# Reading nanobody edits against ICEBs1 excisionase

A tyrosine sits at the end of the last helix of ICEBs1 excisionase, the target here, followed only by a glycine and an isoleucine. It offers a binder both an aromatic ring and an accessible backbone. All structures and outcomes below are computed, and no experiment supports them.

Target sequence: MDDKVSVKTKEDYPIILTPSHVAEIMGCCSTSATKYINEANLELKRRGLLVNIIKNARIPRDRFFEIYGI

Starting nanobody: QVQLVESGGGLVQAGGSLRLSCAASGRTDDIYAMGWFRQAPGKERESVAAINRNGGVAHYADSVKGRFTISRDNSKNTVYLQMNSLKPEDTAVYYCAARTFRFSSGGLTDYYWGQGTQVTVSS

Here is the predicted structure of the unmutated complex.
Amino acid sequence: MDDKVSVKTKEDYPIILTPSHVAEIMGCCSTSATKYINEANLELKRRGLLVNIIKNARIPRDRFFEIYGI
Amino acid sequence: QVQLVESGGGLVQAGGSLRLSCAASGRTDDIYAMGWFRQAPGKERESVAAINRNGGVAHYADSVKGRFTISRDNSKNTVYLQMNSLKPEDTAVYYCAARTFRFSSGGLTDYYWGQGTQVTVSS
């Protein structure tokens, strides 16, 4: 049976995403994953949903999936 | 820049199955996700399913979980939507969609859309 065993969904990820999670989600390397996180956090800051997250690339899972429409 | 061509729609009886295909061409390098939306008459377009560039992560609307499966062929830039146990309420125009991100030019772009393919489920 080759069904959905190897395919993950949003619910398979923790509430806060790291670059390792985002690399898997976006199918990219760690450098690109950090850029996705930073761009999404800048968008959250523009929306007034975030004050500052600069030193550790982290993002709320549900916001990440919402911003990138995945 | 990106062109999406859907196929596989049609008329089917309730309980039946269809498989939709969407082929992407053009500047596909920046596509990070592809998927399907649908729009029934008098309703807003809604997300149905999405899949990442390597096929390892997918999302489904609650109304289709367990019945629809999105997949992709990485060698062809093609995504598929297998629709099983179809219901009359699945009747809609189904649109392939692609989303891109441009690291060098500052980010997220709008959706790219196919022309749509009609799916009609009769009772």

Numbering runs sequentially along each chain, without an antibody scheme. Target residues are marked as such; all others are the nanobody's.

Initially, Tyr32 in CDR1 and Phe101 and Leu108 in CDR3 gather around that tyrosine, target Tyr68. In CDR2, Gly56 and Ala58 form backbone hydrogen bonds with target Lys8. Each step is compared with the incumbent, the best design so far.

## Step 1: isoleucine at 55, lysine at 58

Problem: How does CDR2 take isoleucine in place of Gly55 and lysine in place of Ala58?

Solution: The variant ranks far worse and is dropped. Gly55 only grazes target Val7, and Ala58 bonds through its backbone, but their replacements yield no reliable pose. The loop may need glycine's flexibility, though either edit could be responsible.

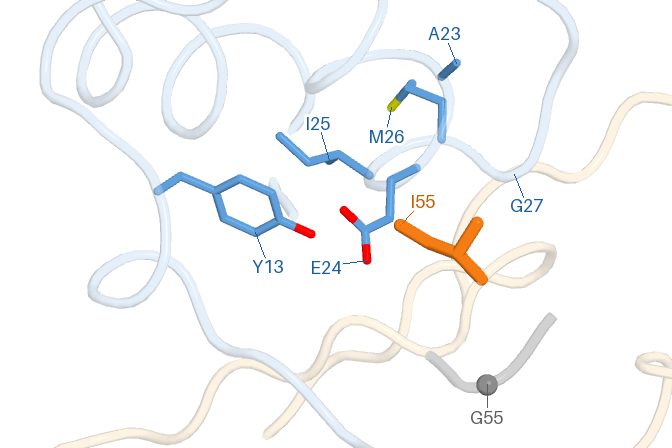
Isoleucine (orange) in place of Gly55 (gray), with the variant laid onto the earlier pose near target Glu24, Ile25 and Met26 (blue). Each close-up shows one of several predicted models, with close polar atoms joined by dashes; a bond that most other predictions lack is treated as absent in the text.

## Step 2: phenylalanine at 57 and 99

Problem: What follows from phenylalanine in place of both Val57 in CDR2 and Arg99 in CDR3?

Solution: Predicted binding is improved, and this becomes the incumbent. Val57 touches target Lys8 and Tyr13; the ring also reaches target Thr9, Lys10, Ile25, Phe65 and Ile70, plausibly filling a largely hydrophobic hollow. Phe99 rests on target Gly69, which arginine only brushes. Both edits may contribute.

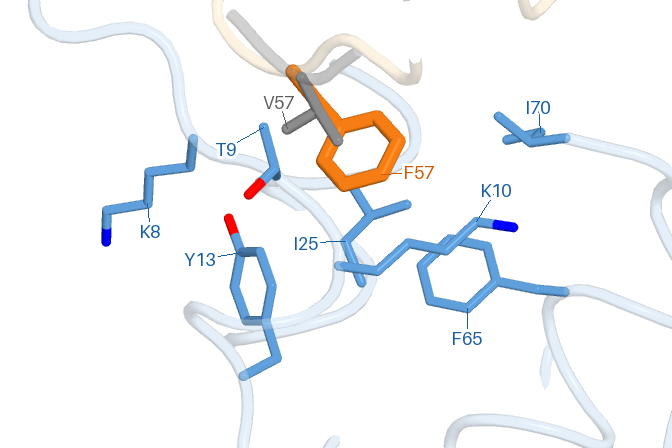
Phenylalanine in place of Val57, among target Tyr13, Ile25, Phe65 and Ile70.

## Step 3: serine at 29, proline at 106

Problem: Does serine in place of Asp29, with proline in place of Gly106, matter?

Solution: Predicted binding is essentially unchanged, so the incumbent stays. Position 29 makes no lasting contact either way, and Pro106 gains only a glancing touch on target Glu43.

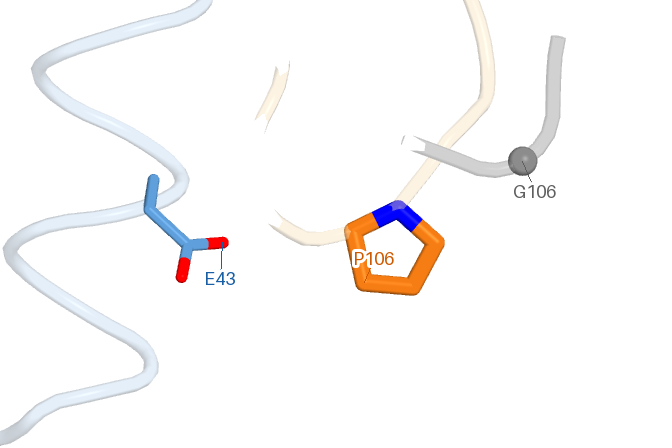
Proline in place of Gly106 near target Glu43, with the old binder laid onto the new pose.

## Step 4: threonine at 58, isoleucine at 109

Problem: What comes of threonine in place of Ala58 and isoleucine in place of Thr109 in CDR3?

Solution: The ranking hardly moves, and neither edit is kept. Thr58 retains the backbone bond and adds target Val7, while Ile109 adds target Ile67 to its contact with target Tyr68. Phe57 and His59 lose target Ile70, perhaps offsetting these gains.

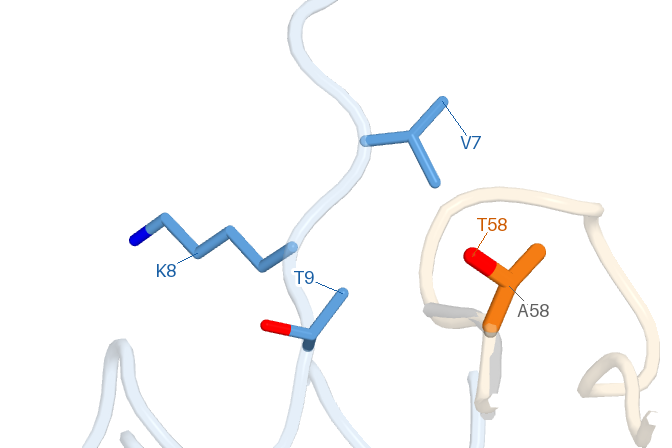
Threonine in place of Ala58, beside target Val7, Lys8 and Thr9.

## Step 5: leucine at 53, valine at 99

Problem: How does leucine in place of Arg53 in CDR2 fare with valine in place of Phe99?

Solution: The pair is strongly disfavored by the calculation and discarded. Arg53 hydrogen-bonds to the backbone of target Met26 and Gly27, which leucine's side chain cannot do. The smaller Val99 loses target Gly69. Either loss could matter.

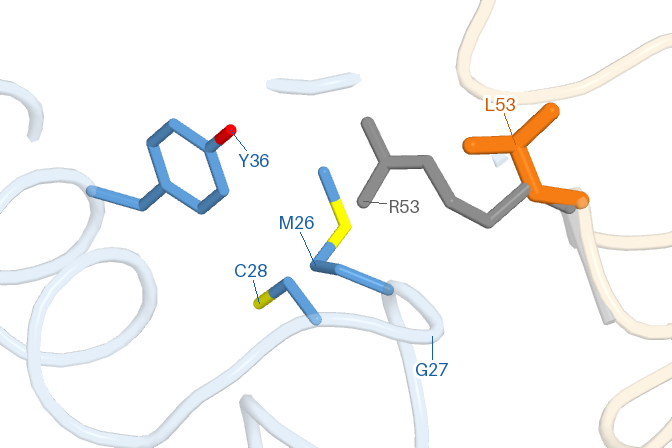
Leucine in place of Arg53, near target Met26 and Gly27.

## Step 6: glycine at 103, valine at 109

Problem: What happens with glycine in place of Phe103 and valine in place of Thr109, both in CDR3?

Solution: The variant ranks about level, leaving the incumbent in place. Removing the ring gives up packing on target Lys35, Tyr36 and Glu39, while Val109 still meets target Tyr68. Phe103 appears dispensable despite its contacts.

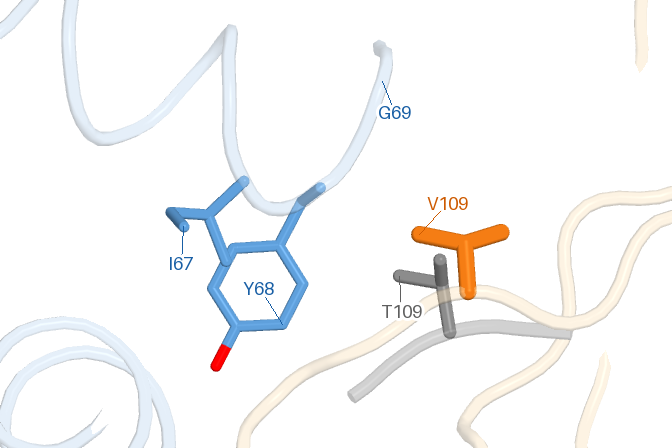
Valine in place of Thr109, beside target Ile67, Tyr68 and Gly69.

## Step 7: tryptophan at 32, leucine at 57

Problem: What is the effect of tryptophan in place of Tyr32 and leucine in place of Phe57?

Solution: Predicted binding is sharply reduced, and both edits are dropped. Tyr32 lies against target Met26, Tyr68 and Ile70, and Phe57 occupies the hollow, but the variant finds no dependable pose. Crowding at 32 or poor filling at 57 is possible.

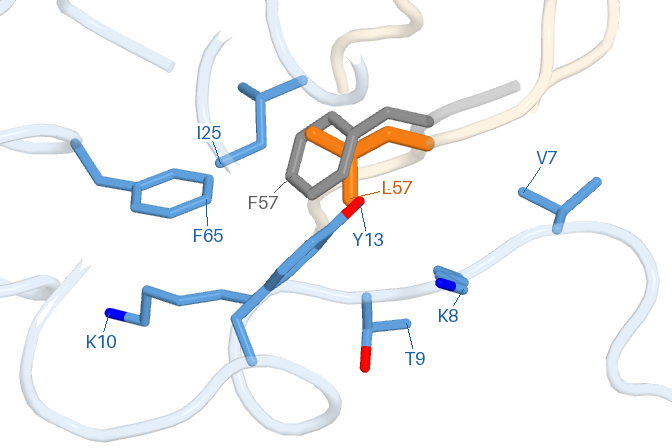
Leucine in place of Phe57, with target Tyr13, Ile25 and Phe65.

## Step 8: leucine at 32, tyrosine at 108

Problem: How does leucine in place of Tyr32 work with tyrosine in place of Leu108?

Solution: This design is predicted to bind much more weakly and is set aside. Leu32 abandons the tyrosine's partners for target Tyr36. Tyr108 trades packing on target Glu39 and Ile67 for packing and a hydrogen bond with target Glu43. That exposed bond probably cannot repay the lost hydrophobic contact.

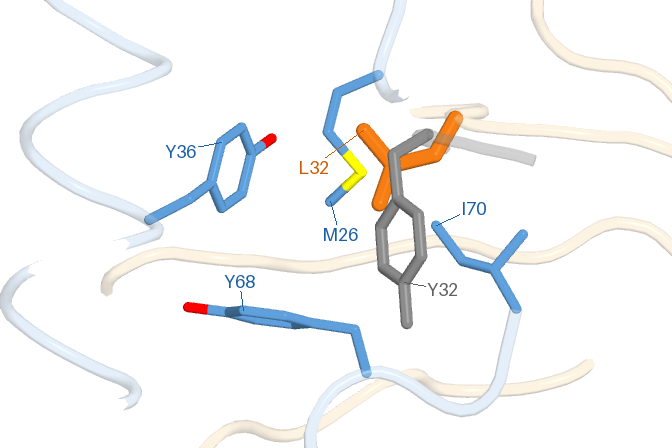
Leucine in place of Tyr32, with target Met26, Tyr36, Tyr68 and Ile70.

## Step 9: methionine at 57, leucine at 103

Problem: Where does methionine in place of Phe57, with leucine in place of Phe103, rank?

Solution: It ranks far worse, and the incumbent stands. Met57 keeps target Thr9, Phe65 and Ile70 but loses target Lys8, Lys10, Tyr13 and Ile25. Leu103 loses target Tyr36. Since even glycine is tolerated at 103, the missing ring at 57 is the likelier cause.

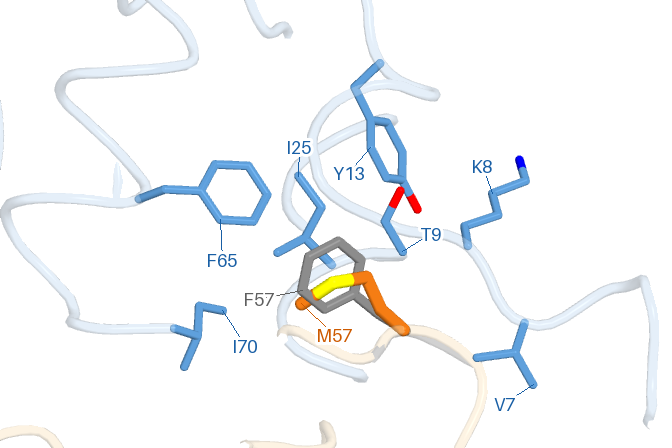
Methionine in place of Phe57, with target Thr9, Phe65 and Ile70.

## Step 10: tyrosine at 57, tryptophan at 101

Problem: What about tyrosine in place of Phe57 and tryptophan in place of Phe101?

Solution: The calculation shows no real preference, so neither is adopted. Tyr57 keeps the hydrophobic partners and hydrogen-bonds to the backbone of target Ile70, but loses target Lys8 and Lys10. Trp101 retains target Tyr36, Glu39 and Tyr68, adding target Ile67. Both positions seem to accept another aromatic.

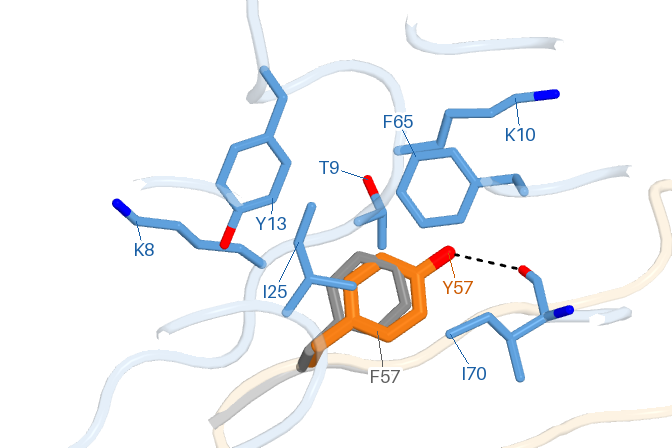
Tyrosine in place of Phe57, among target Tyr13, Ile25, Phe65 and Ile70.

## Step 11: leucine at 53, tyrosine at 99

Problem: What results from leucine in place of Arg53 alongside tyrosine in place of Phe99?

Solution: The combination is predicted to weaken binding greatly and is rejected. Tyr99 keeps target Gly69 and adds target Ile70, whereas Leu53 has no lasting contact. With the ring at 99 preserved, suspicion falls on losing arginine, though the new hydroxyl is not cleared.

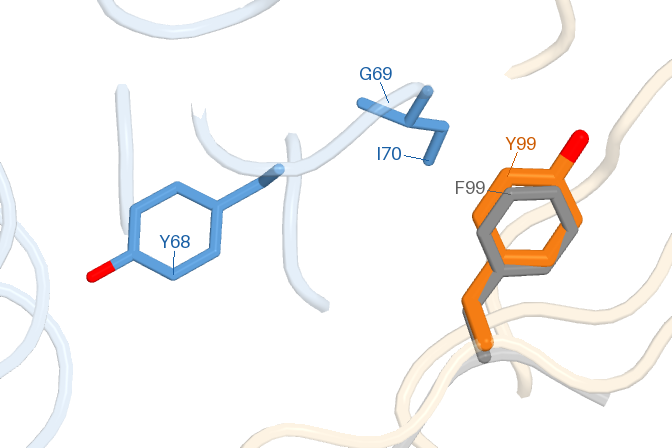
Tyrosine in place of Phe99, beside target Tyr68, Gly69 and Ile70.

## Step 12: glycine at 52, leucine at 109

Problem: How does glycine in place of Asn52 in CDR2 fare with leucine in place of Thr109?

Solution: Predicted binding stays about the same, as does the choice of incumbent. Asn52's hydrogen bonds to the backbone of target Glu24 and Ile25 vanish, while Leu109 still touches target Tyr68. New packing by Asn54 on target Gly27 and Phe99 on target Ile70 may compensate.

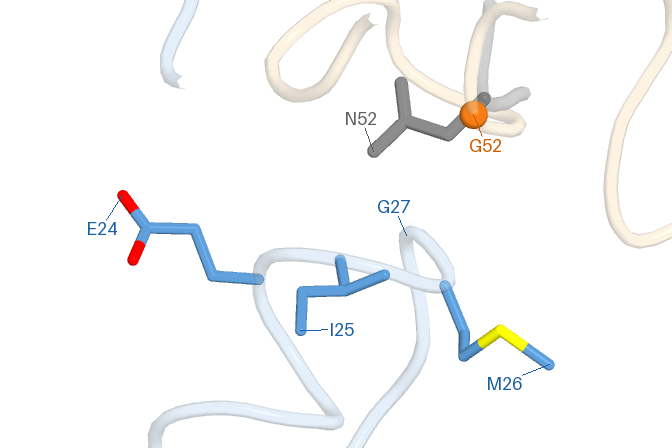
Glycine in place of Asn52, near target Glu24 and Ile25.

## Step 13: tyrosine at 57 and 58

Problem: What does tyrosine in place of both Phe57 and Ala58 do?

Solution: The variant ranks worse and is not kept. Tyr57 holds most of the old contacts, and Tyr58 keeps the backbone bond while adding target Val7. His59, however, loses target Lys10 and Ile70. Given step 10, bulk at 58 is the more plausible culprit.

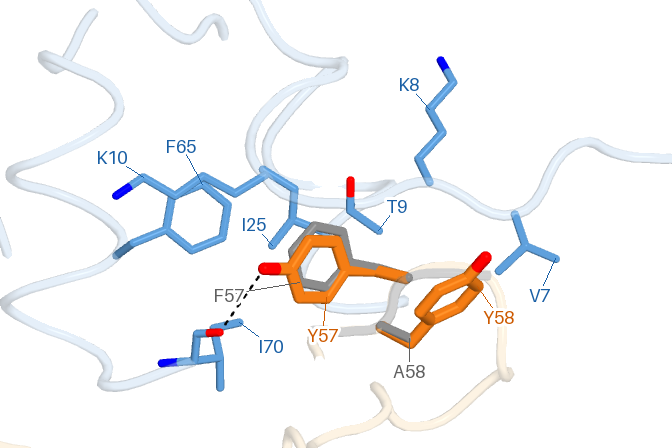
Tyrosine in place of Phe57 and Ala58, with target Val7, Lys8, Phe65 and Ile70.

## Step 14: phenylalanine at 32, threonine at 59

Problem: What follows from phenylalanine in place of Tyr32 and threonine in place of His59 in CDR2?

Solution: The pair is favored by the calculation and becomes the incumbent. Phe32 keeps tyrosine's packing without its hydrogen bond to the backbone of target Tyr68. Thr59, like histidine, touches target Lys10 and Ile70. Phe101 gains target Met26 and Tyr111 bonds to target Gly69, but other contacts disappear, leaving the gain without a clear explanation.

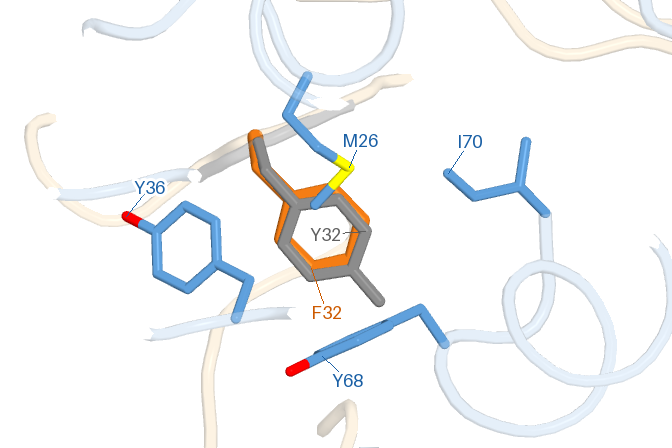
Phenylalanine in place of Tyr32, with target Met26, Tyr68 and Ile70.

## Step 15: tyrosine at 53, leucine at 99

Problem: How does the design respond to tyrosine in place of Arg53 and leucine in place of Phe99?

Solution: Predicted binding is reduced, and the incumbent remains. Arg53's packing on target Gly27 and Phe99's on target Gly69 both fade to light touches. A flat ring may cover glycine's exposed backbone better than leucine does, but the edits cannot be separated.

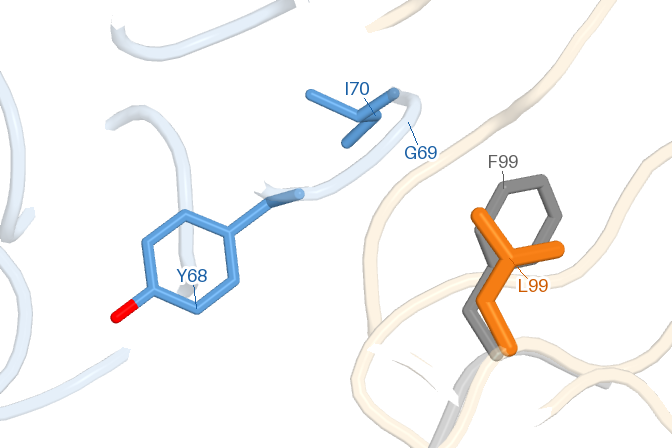
Leucine in place of Phe99, near target Tyr68, Gly69 and Ile70.

## Step 16: tryptophan at 99, asparagine at 106

Problem: What comes of tryptophan in place of Phe99 and asparagine in place of Gly106?

Solution: The two designs rank about equally, so nothing is carried forward. Trp99 swaps packing on target Gly69 for a hydrogen bond to its backbone, while Tyr111 loses its own. Position 106 still only skims the target. The trade seems even.

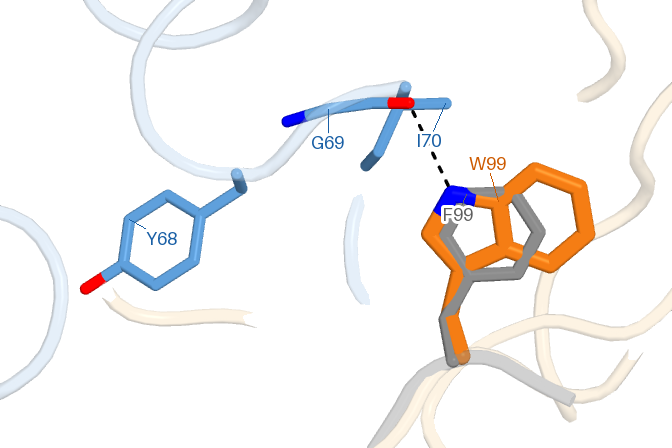
Tryptophan in place of Phe99, beside target Gly69 and Ile70.

## Step 17: arginine at 56, proline at 103

Problem: What is the effect of arginine in place of Gly56 and proline in place of Phe103?

Solution: The variant is predicted to bind more tightly and takes over as incumbent. Arg56 preserves the backbone bond to target Lys8 and adds packing on target Val5. Pro103 gives up target Tyr36 and Glu39 but may stiffen CDR3. Neither edit can claim sole credit.

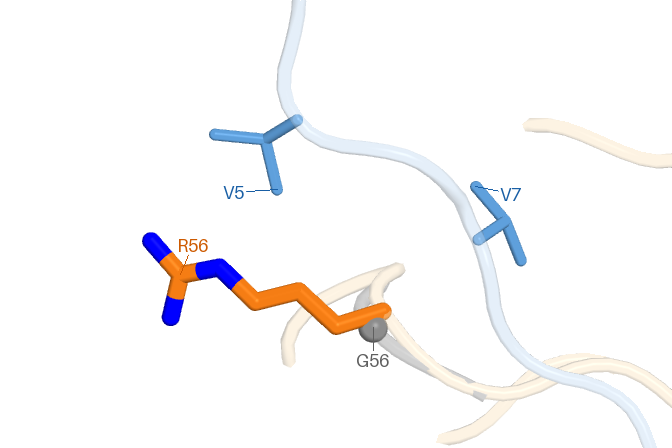
Arginine in place of Gly56, beside target Val5 and Val7.

## Step 18: leucine at 99, phenylalanine at 109

Problem: How does leucine in place of Phe99 fare with phenylalanine in place of Thr109?

Solution: The pair is heavily disfavored by the calculation and dropped. Leu99 loses target Ile70 and scarcely reaches target Gly69. Phe109 replaces threonine's hydrogen bond to the backbone of target Tyr68 with packing, while Phe101 loses target Met26 and Tyr68. The new ring may displace Phe101, compounding the loss at 99.

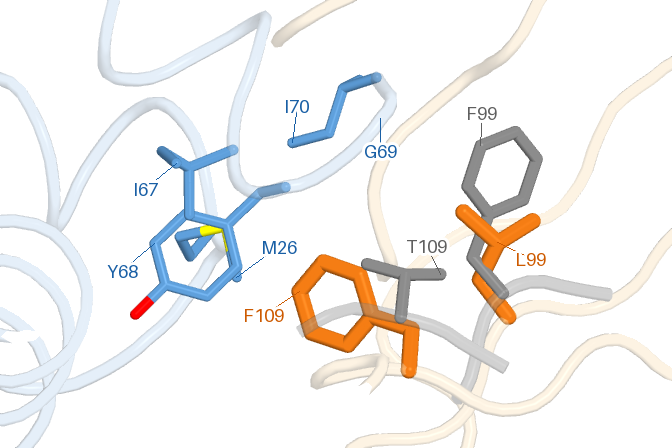
Phenylalanine in place of Thr109 and leucine in place of Phe99, with target Met26, Tyr68, Gly69 and Ile70.

## The resulting design

The best design comes from step 17 and carries Phe32, Arg56, Phe57, Thr59, Phe99 and Pro103. It ranks far better than the start, with a confidently predicted interface that includes a salt bridge between framework Lys65 and target Glu11.

Final sequence: QVQLVESGGGLVQAGGSLRLSCAASGRTDDIFAMGWFRQAPGKERESVAAINRNGRFATYADSVKGRFTISRDNSKNTVYLQMNSLKPEDTAVYYCAAFTFRPSSGGLTDYYWGQGTQVTVSS

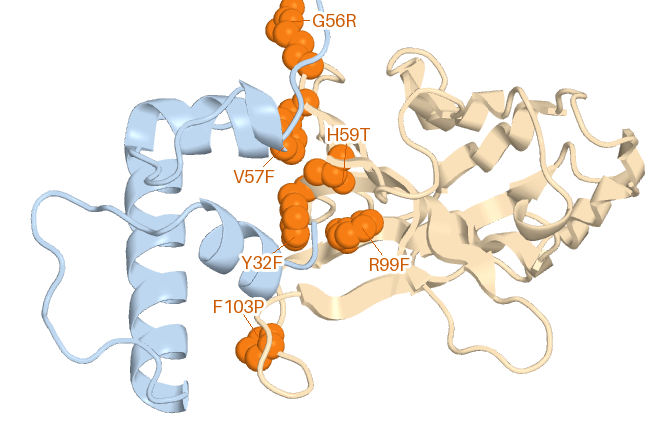
The final complex, target pale blue and nanobody pale orange, with side chains that differ from the start as orange spheres.

## What this target wants

The predictions favor aromatic rings at the heart of the interface: phenylalanine at 57 against target Tyr13, Ile25 and Phe65, at 99 over target Gly69 and Ile70, and at 32 and 101 beside target Met26. Tyrosine at 57 and tryptophan at 99 or 101 appear tolerable.

Around these, they favor backbone bonding from 56 and 58 to target Lys8, with arginine at 56 and a small side chain at 58. The preferred design also keeps Arg53 and Gly55, with threonine at 59 and Leu108 against target Ile67 and Tyr68. Positions 29, 103 and 106 look permissive.

The calculations argue against aliphatic replacements for the rings at 32, 57 and 99, against replacing Arg53, and against bulky residues at 55, 58 or 109. Because every edit comes paired with another, these position-by-position preferences remain inferences.